The target was a DUF222 domain-containing protein from Actinomycetes, possibly a single domain of it. Its site was a helical surface of alanines and larger hydrophobic residues, interspersed with charged side chains.

Target sequence: MANDEIPQPTDAEIAAALRPIYEPTRERARMAEIAERLRHTTDPDELAERNRAGARLAVLDRQICVMSRDALDRIGLWHAAGMIDAALEAADDAQRDADEVLPGSD

Starting minibinder, 83 residues: MNRAEMQKLLLRVVLDALKNHPDEWFDAIILYAQFILLSEMAEEHTPEELHEKLEEILSPSMKRLMKKYGITIESLVEGIKNN

Structure prediction before any mutation:
């Protein structure tokens, strides 16, 4: 009977699985640079730009980590996927705890 | 530092962040994932091209995180190229 071990992924499989995170990470870096540049602004238009960049950054953080977790898990790199999953769960727990302390702050 | 050594260091950064530095979680994970991706593309690119790609993905906070652990863009490029 053949052994049903999960084979190690090839370099090509790893690259193909993770390639989609590259462009979102470039956008994330651009949003982070905007937020950093405008960190101390008091100009209303610049405040709006900073807030939009921060909101986009938060979306991209989660999107990239979810994409990475799913890709790594799919190709059998479970330790790396598990680390990302733990961070996502901890971030969700921290948000839930913050909501309990400050109800309606959302 | 070769690829395996850099990969272990970046994994250590992720584990430290999960335990002690919640403000670093996403930066650490994204850096780790990008290192893996770029390592698998290493033969397609010159060191100068990898340096440019890294500059495009590294946020200011990621660069501060790297500095905390003695990681430079040059050391990342070396790890990506030196399997």
């Amino acid at each position: 009977m053949a052994n049903d071990e999960i084979p190690q992924p090839t370099d090509a499989e790893i690259a193909a699985a993770l390639r989609p995170i590259y462009e979102p990470t470039r956008e994330r870096a651009r949003m982070a640079e905007i937020a950093e540049r405008l960190r101390h602004t008091t100009d209303p238009d610049e405040l709006a730009e900073r807030n939009r960049a921060g909101a986009r950054l938060a979306v991209l953080d989660r999107q990239i980590c979810v994409m990475s977790r799913d890709a790594l898990d799919r190709i059998g790199l479970w330790h790396a996927a598990g680390m990302i999953d733990a961070a996502l769960e901890a971030a969700d727990d921290a948000q839930r705890d913050a909501d309990e302390v400050l109800p309606g702050s959302d | 530092m070769n690829r395996a050594e850099m990969q272990k260091l970046l994994l250590r950064v992720v584990l430290d962040a999960l335990k002690n530095h919640p403000d670093e979680w996403f930066d650490a994970i994204i850096l780790y994932a990008q290192f893996i991706l770029l390592s698998e593309m290493a033969e397609e690119h010159t060191p100068e091209e990898l340096h440019e790609k890294l500059e495009e993905i590294l946020s200011p906070s990621m660069k501060r995180l790297m500095k905390k652990y003695g990681i430079t863009i040059e050391s990342l490029v070396e790890g990506i190229k030196n399997n």

The binder's helix 2 ran across the site, helix 1 lay against target Met83 and Ala87, and helices 3 and 4 covered the target from Tyr22 to Glu36. Each trial made swaps in the parent, the best design at that point, and was compared with it. All structures and effects, whether positive, negative or neutral, were computed rather than measured.

Trial 1 swapped binder Ile30 to Met and Pro60 to Lys, and the predicted effect was negative. The binder shifted to a different pose. Met30 kept target Ile64 but traded Arg28 for Thr25, while Lys60 lost the proline's packing against target Ala32, Glu33 and Glu36. Both new side chains were more flexible, and either could have been responsible.

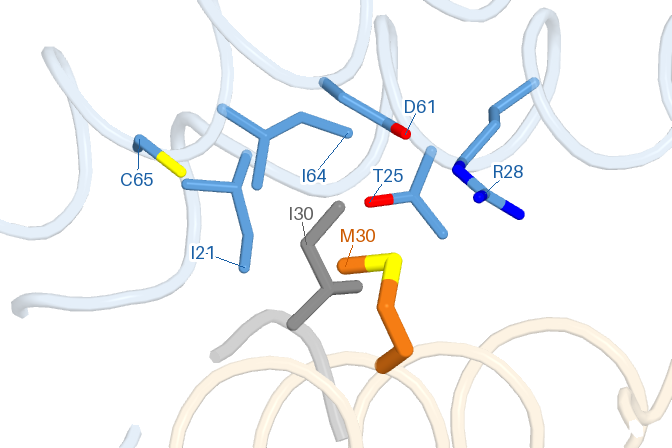
Binder Ile30 to Met near target Thr25, Arg28 and Ile64, with the old side chain gray, the new one orange and target residues blue. Dashes in these pictures mark polar contacts in a single prediction; the description keeps to bonds found in a majority of the models.

Trial 2 changed Leu15 to Phe and Ile29 to Val, with a positive predicted effect, and both swaps were carried forward. Position 15 still met target Met83, and position 29 still met target Cys65 and Ile84. A few contacts elsewhere disappeared, so the contacts did not explain the gain.

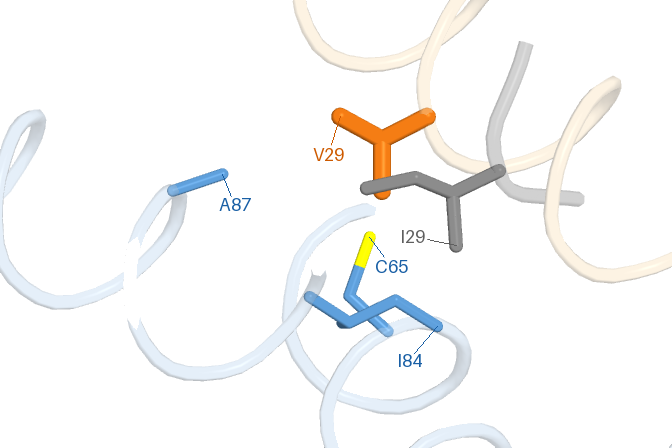
Binder Ile29 to Val beside target Cys65, Ile84 and Ala87.

In trial 3, Val29 to Met and Leu58 to Lys had a strongly negative predicted effect. The binder could no longer be placed reliably. Methionine may have been too long for the space by target Cys65 and Ile84. Alternatively, a charge at loop position 58, where leucine had only grazed target Ala29, may have disturbed the binder's fold.

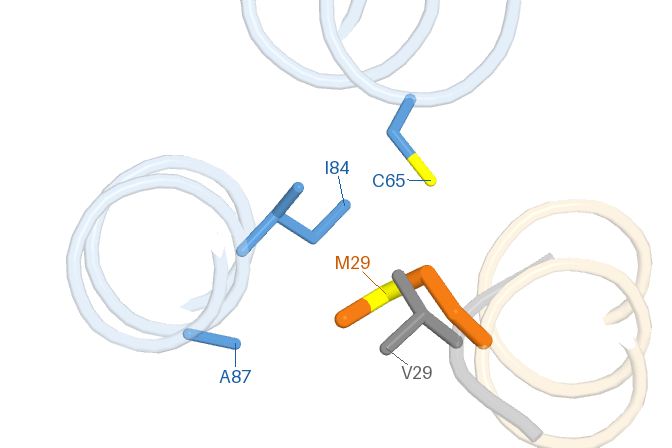
Binder Val29 to Met, laid onto the parent's pose, near target Cys65, Ile84 and Ala87.

Trial 4 swapped Leu11 to Glu and Trp25 to Ile. The predicted effect was strongly positive, making this the parent. Glu11 stayed against target Met83 and added a hydrogen bond to His79. Early in helix 2, position 25 moved from target Ala91 to Ala87. A smaller side chain may have sat better against these alanines, though neither swap was tested alone.

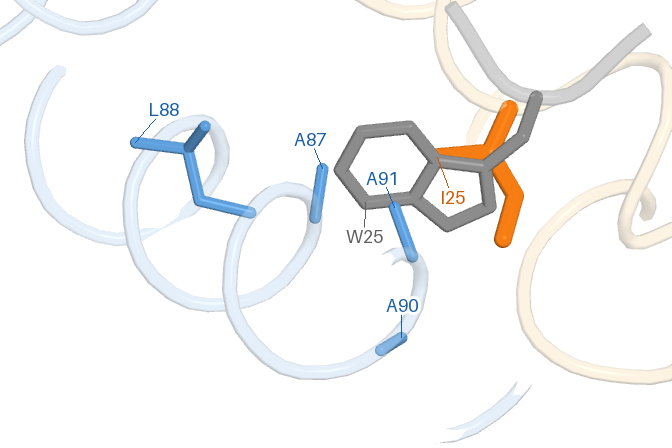
Binder Trp25 to Ile facing target Ala87, Ala90 and Ala91.

Trial 5 combined Leu18 to Val, Ile36 to Leu and Glu40 to Ala for a positive predicted effect, and all three were kept. Val18 reached target Ala90 as well as Ala87, and Leu36 moved from target Ala80 to Leu72. Position 40 exchanged target Leu18 and Leu77 for Asp11, Ile14 and Ala15, a hydrophobic and acidic patch that plausibly suited alanine better than glutamate.

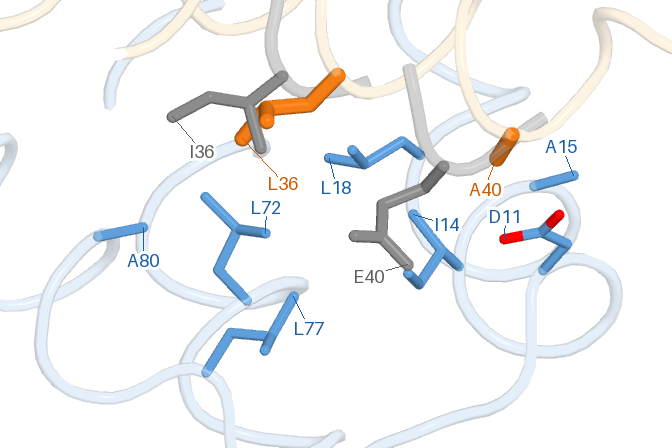
Binder Glu40 to Ala and Ile36 to Leu among target Asp11, Ile14, Ala15, Leu72 and Ala80.

For trial 6, Met62 to Ser and Arg64 to Glu, the predicted effect was neutral, and the parent stayed. In helix 4, position 62 remained marginal to target Arg28. Glu64 gave up the salt bridge to target Glu36, suggesting that this pairing contributed little.

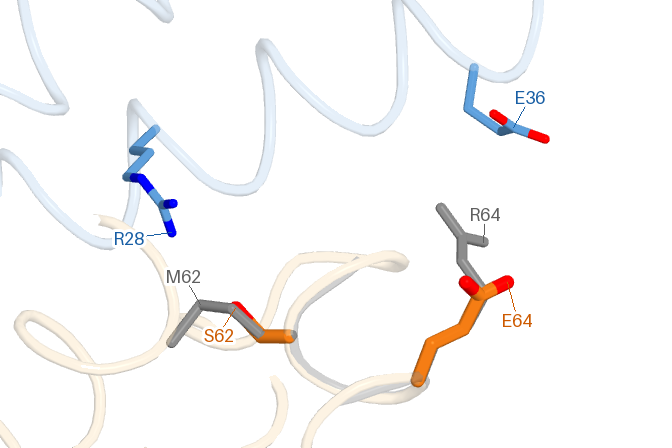
Binder Arg64 to Glu and Met62 to Ser with target Arg28 and Glu36.

Trial 7 made three swaps, Phe26 to Tyr, Gln34 to His and Ile57 to Val, whose predicted effect was neutral. Tyr26 kept target Asp61, Cys65 and Ala91. His34 preserved the hydrogen bond to target Thr25 but not that to the Ile21 backbone, and the shorter Val57 held target Tyr22 and Thr25 while losing Arg26.

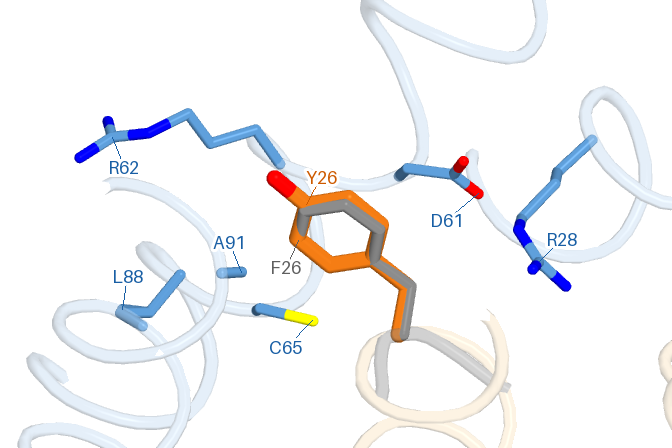
Binder Phe26 to Tyr near target Asp61, Cys65 and Ala91.

Ala33 to Leu and Glu56 to Tyr, in trial 8, had no appreciable predicted effect. Leu33 reached target Ile21, Ser68 and Ile84, where alanine had made little contact. Tyr56 lost the salt bridge to target Arg26 but hydrogen-bonded to Glu23, and binder Gln34 let go of target Ile21. Gains and losses may have cancelled.

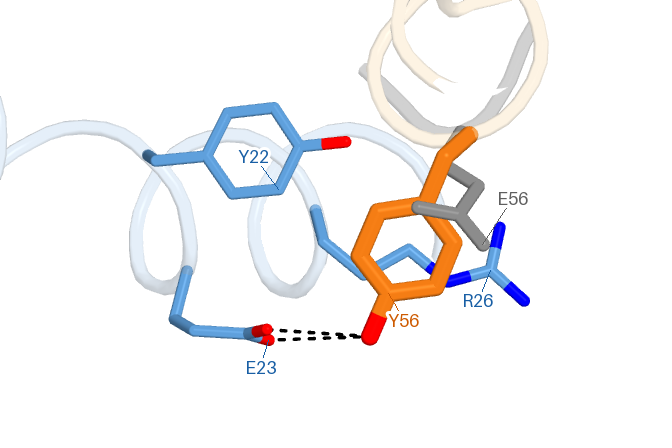
Binder Glu56 to Tyr beside target Tyr22, Glu23 and Arg26.

Trial 9 changed Leu37 to Val and Ile57 to Leu, with a neutral predicted effect. Leu37 had spanned target Ala15, Leu18, Arg19 and Tyr22, whereas valine reached only Leu18, so that broad contact seemed dispensable. Leu57 kept the same partners as its isomer.

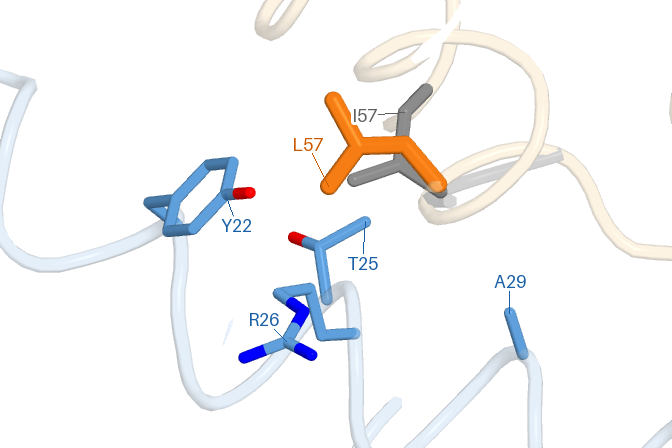
Binder Ile57 to Leu against target Tyr22, Thr25 and Arg26.

In trial 10, the predicted effect of Leu37 to Phe and Arg64 to Gly was neutral. The aromatic ring covered the same target residues as leucine, and the salt bridge to target Glu36 was again lost without evident cost.

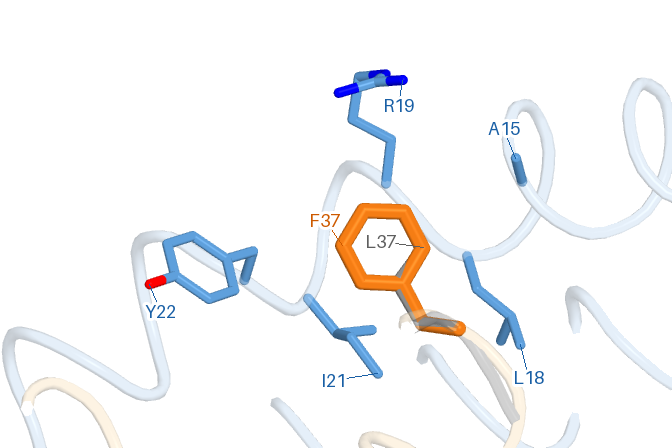
Binder Leu37 to Phe with target Ala15, Leu18, Arg19 and Tyr22.

Trial 11 swapped Val18 to Met, Phe26 to Arg and Ile30 to Phe, and its predicted effect was negative. Arg26 kept target Asp61 but lost Cys65 and Ala91. Phe30 added target Asp61, and Met18 traded target Ala90 for Ala86. Poorer hydrophobic packing around target Cys65, which binder Val29 also left, was one possible cause.

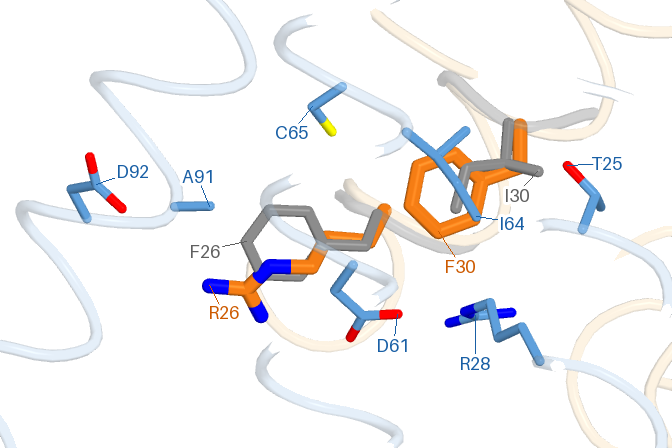
Binder Ile30 to Phe and Phe26 to Arg near target Arg28, Asp61, Ile64 and Cys65.

Trial 12 paired Phe26 to Tyr with Ala33 to Val, giving a neutral predicted effect. Tyrosine again reproduced the phenylalanine's contacts. Val33 rested on target Ile21 and Ser68, but as with leucine there, binder Gln34 lost its hydrogen bond to the target backbone.

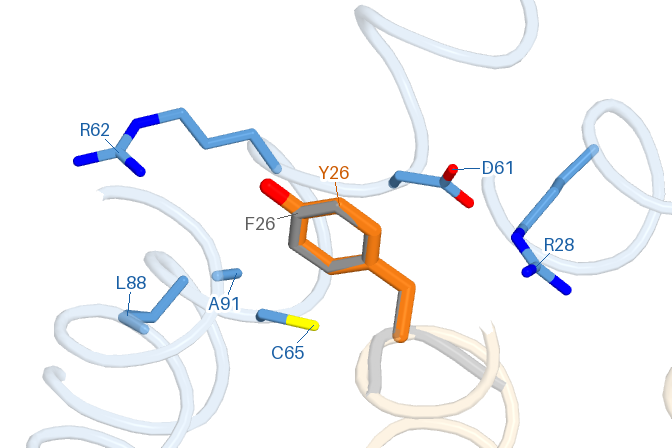
Binder Phe26 to Tyr among target Asp61, Arg62, Cys65 and Leu88.

With Leu37 to Lys and Arg64 to Tyr, trial 13 had a large negative predicted effect. The pose changed, leaving Lys37 just brushing target Ile6 and Gln8, and Tyr64 without a stable partner. Since Arg64 had been replaceable before, a charge facing target Leu18 was the likelier problem, although tyrosine could not be ruled out.

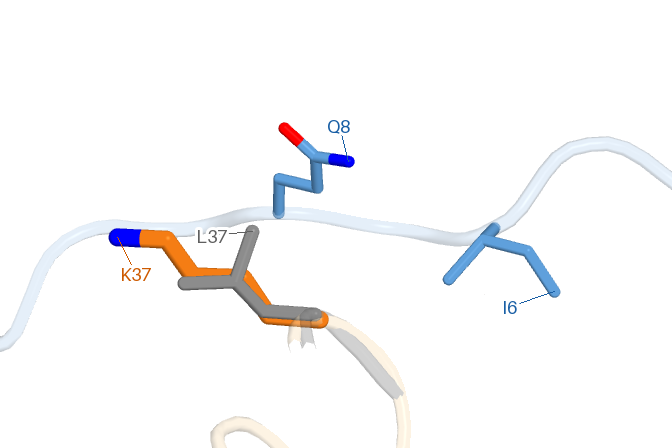
Binder Leu37 to Lys, with the parent laid onto the new pose, near target Ile6 and Gln8.

Trial 14 changed Val14 to Tyr, Ile25 to Phe and Met62 to Asp. The predicted effect was strongly negative. Tyr14 gained a hydrogen bond to the backbone of target Met83, and Asp62 a salt bridge to target Arg28. However, Phe25 lost target Ala90 and Ala91, and binder Val18 and Pro22 lost target Ala90 and Ala94, respectively. The rings may have propped the binder off this alanine-rich face.

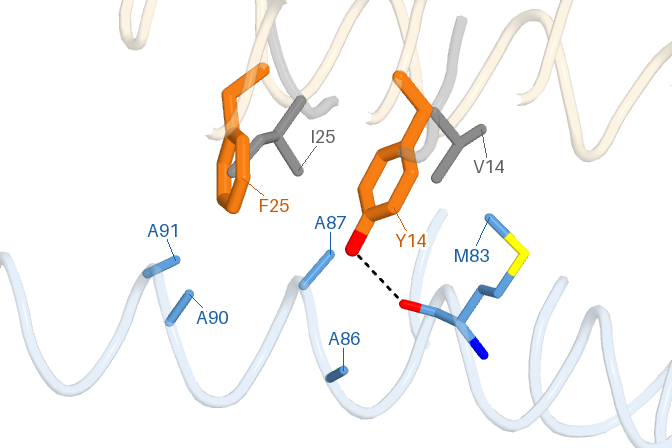
Binder Ile25 to Phe and Val14 to Tyr facing target Met83, Ala87, Ala90 and Ala91.

Phe26 to Leu and Leu37 to Gly made up trial 15, and the predicted effect was neutral. Leu26 kept target Asp61, Cys65 and Ala91, so a ring seemed unnecessary. Gly37 scarcely reached target Leu18, though binder Met41 picked up target Ala15 and may have compensated.

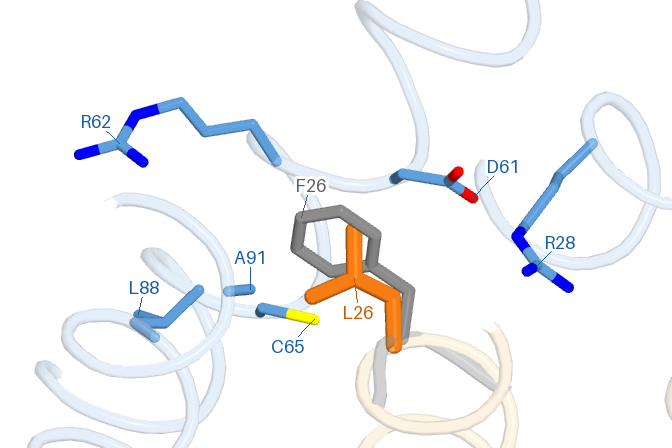
Binder Phe26 to Leu beside target Asp61, Cys65 and Ala91.

Trial 16 combined Val14 to Tyr, Leu37 to Phe and Ser59 to Tyr, with a negative predicted effect. Tyr14 and Phe37 made the same contacts as in earlier trials. In the loop, Tyr59 pressed against target Arg28, Ala29 and Ala32, while binder Ile30 and Pro60 lost some packing. Phe37 had been tolerated, so suspicion fell on crowding by one or both tyrosines.

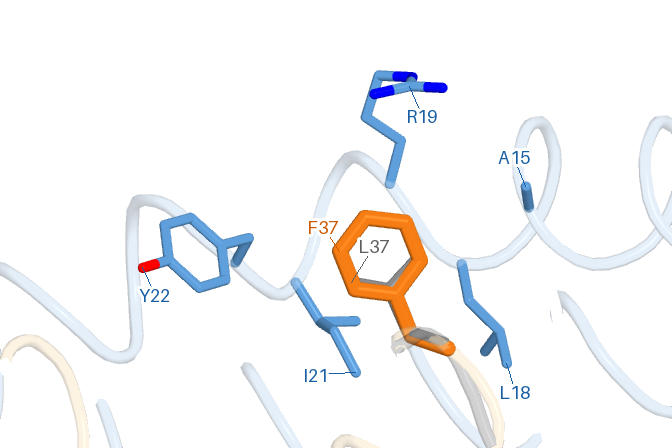
Binder Leu37 to Phe near target Ala15, Leu18, Arg19 and Tyr22.

In trial 17, Val18 to Ile and Ile25 to Val had a negligible predicted effect. Ile18 exchanged target Ala90 for Ala86, and Val25 retained only target Ala91. This face appeared to accept either compact, branched side chain.

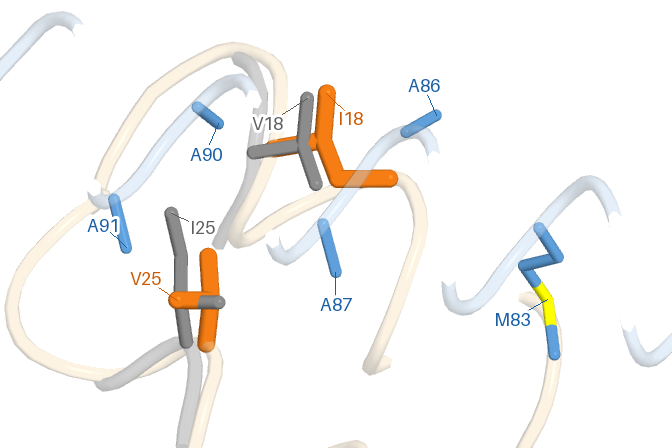
Binder Val18 to Ile and Ile25 to Val against target Ala86, Ala87, Ala90 and Ala91.

Trial 18 swapped Phe26 to Met, Ile57 to Tyr and Met62 to Tyr, and the predicted effect came out negative. Met26 traded target Ala91 for Arg62 and Leu88, Tyr57 kept the isoleucine's partners, and Tyr62 settled on target Arg28. Binder Asp27 came close to target Asp61, a possible repulsion, and binder Gln34 and Lys53 lost hydrogen bonds. No single swap could be blamed.

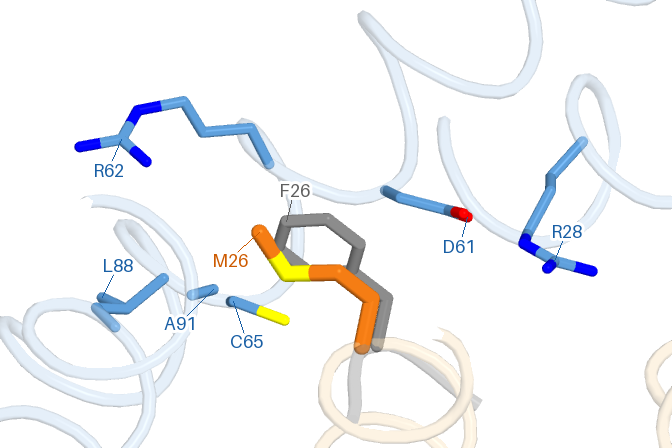
Binder Phe26 to Met among target Asp61, Arg62, Cys65 and Leu88.

Trial 19 changed Ser59 to Phe and Pro60 to Tyr, for a negative predicted effect. Phe59 engaged target Arg28, Ala29 and Ala32, which serine had only skimmed, but Tyr60 kept just target Glu36. Binder Gln34 lost its hydrogen bonds to target Ile21 and Thr25, suggesting that the added bulk unsettled helix 2.

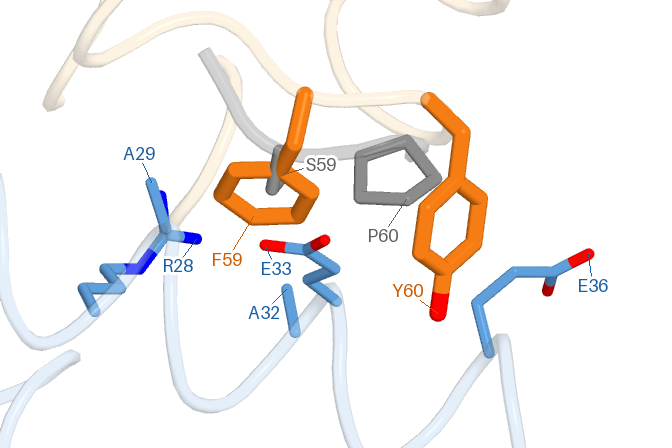
Binder Ser59 to Phe and Pro60 to Tyr near target Arg28, Ala29, Ala32 and Glu36.

The best design overall came from trial 5, with a strongly positive predicted effect relative to the start and a confidently modelled interface. It carried Leu11 to Glu, Leu15 to Phe, Leu18 to Val, Trp25 to Ile, Ile29 to Val, Ile36 to Leu and Glu40 to Ala.

Final sequence: MNRAEMQKLLERVVFDAVKNHPDEIFDAVILYAQFLLLSAMAEEHTPEELHEKLEEILSPSMKRLMKKYGITIESLVEGIKNN

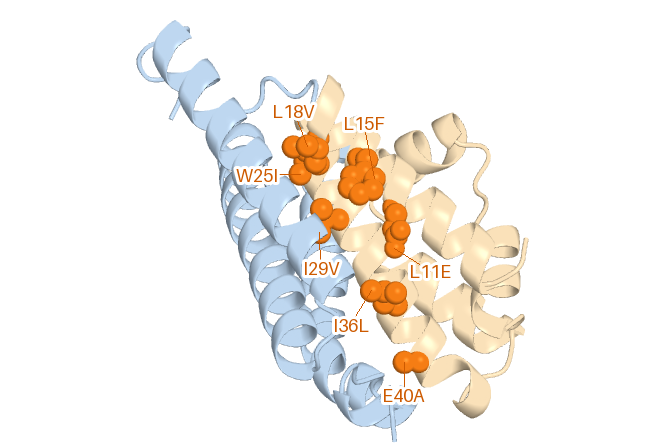
The final complex, with the target pale blue, the binder pale orange and side chains that differ from the start as orange spheres.

Although swaps always came in groups, the predictions favored compact hydrophobic side chains at binder positions 14, 18, 25 and 29, against the target helix running from Met83 to Ala91, with Glu11 alongside. Helix 2 carried most of the interface. It did best with Phe, Tyr or Leu at 26 and Ile at 30 around target Cys65, Gln or His at 34 hydrogen-bonding to target Thr25, Leu at 36, and Ala at 40 near target Asp11. Position 37 accepted nonpolar residues from Gly to Phe. Beyond that helix, the predictions favored an aliphatic residue at 57 on target Tyr22 and Thr25, and proline at 60, while the salt bridge from 64 appeared optional. They disfavored designs with aromatic rings at 14, 25 or 59, methionine at 29, larger side chains at 30, or positive charge at 26 or 37.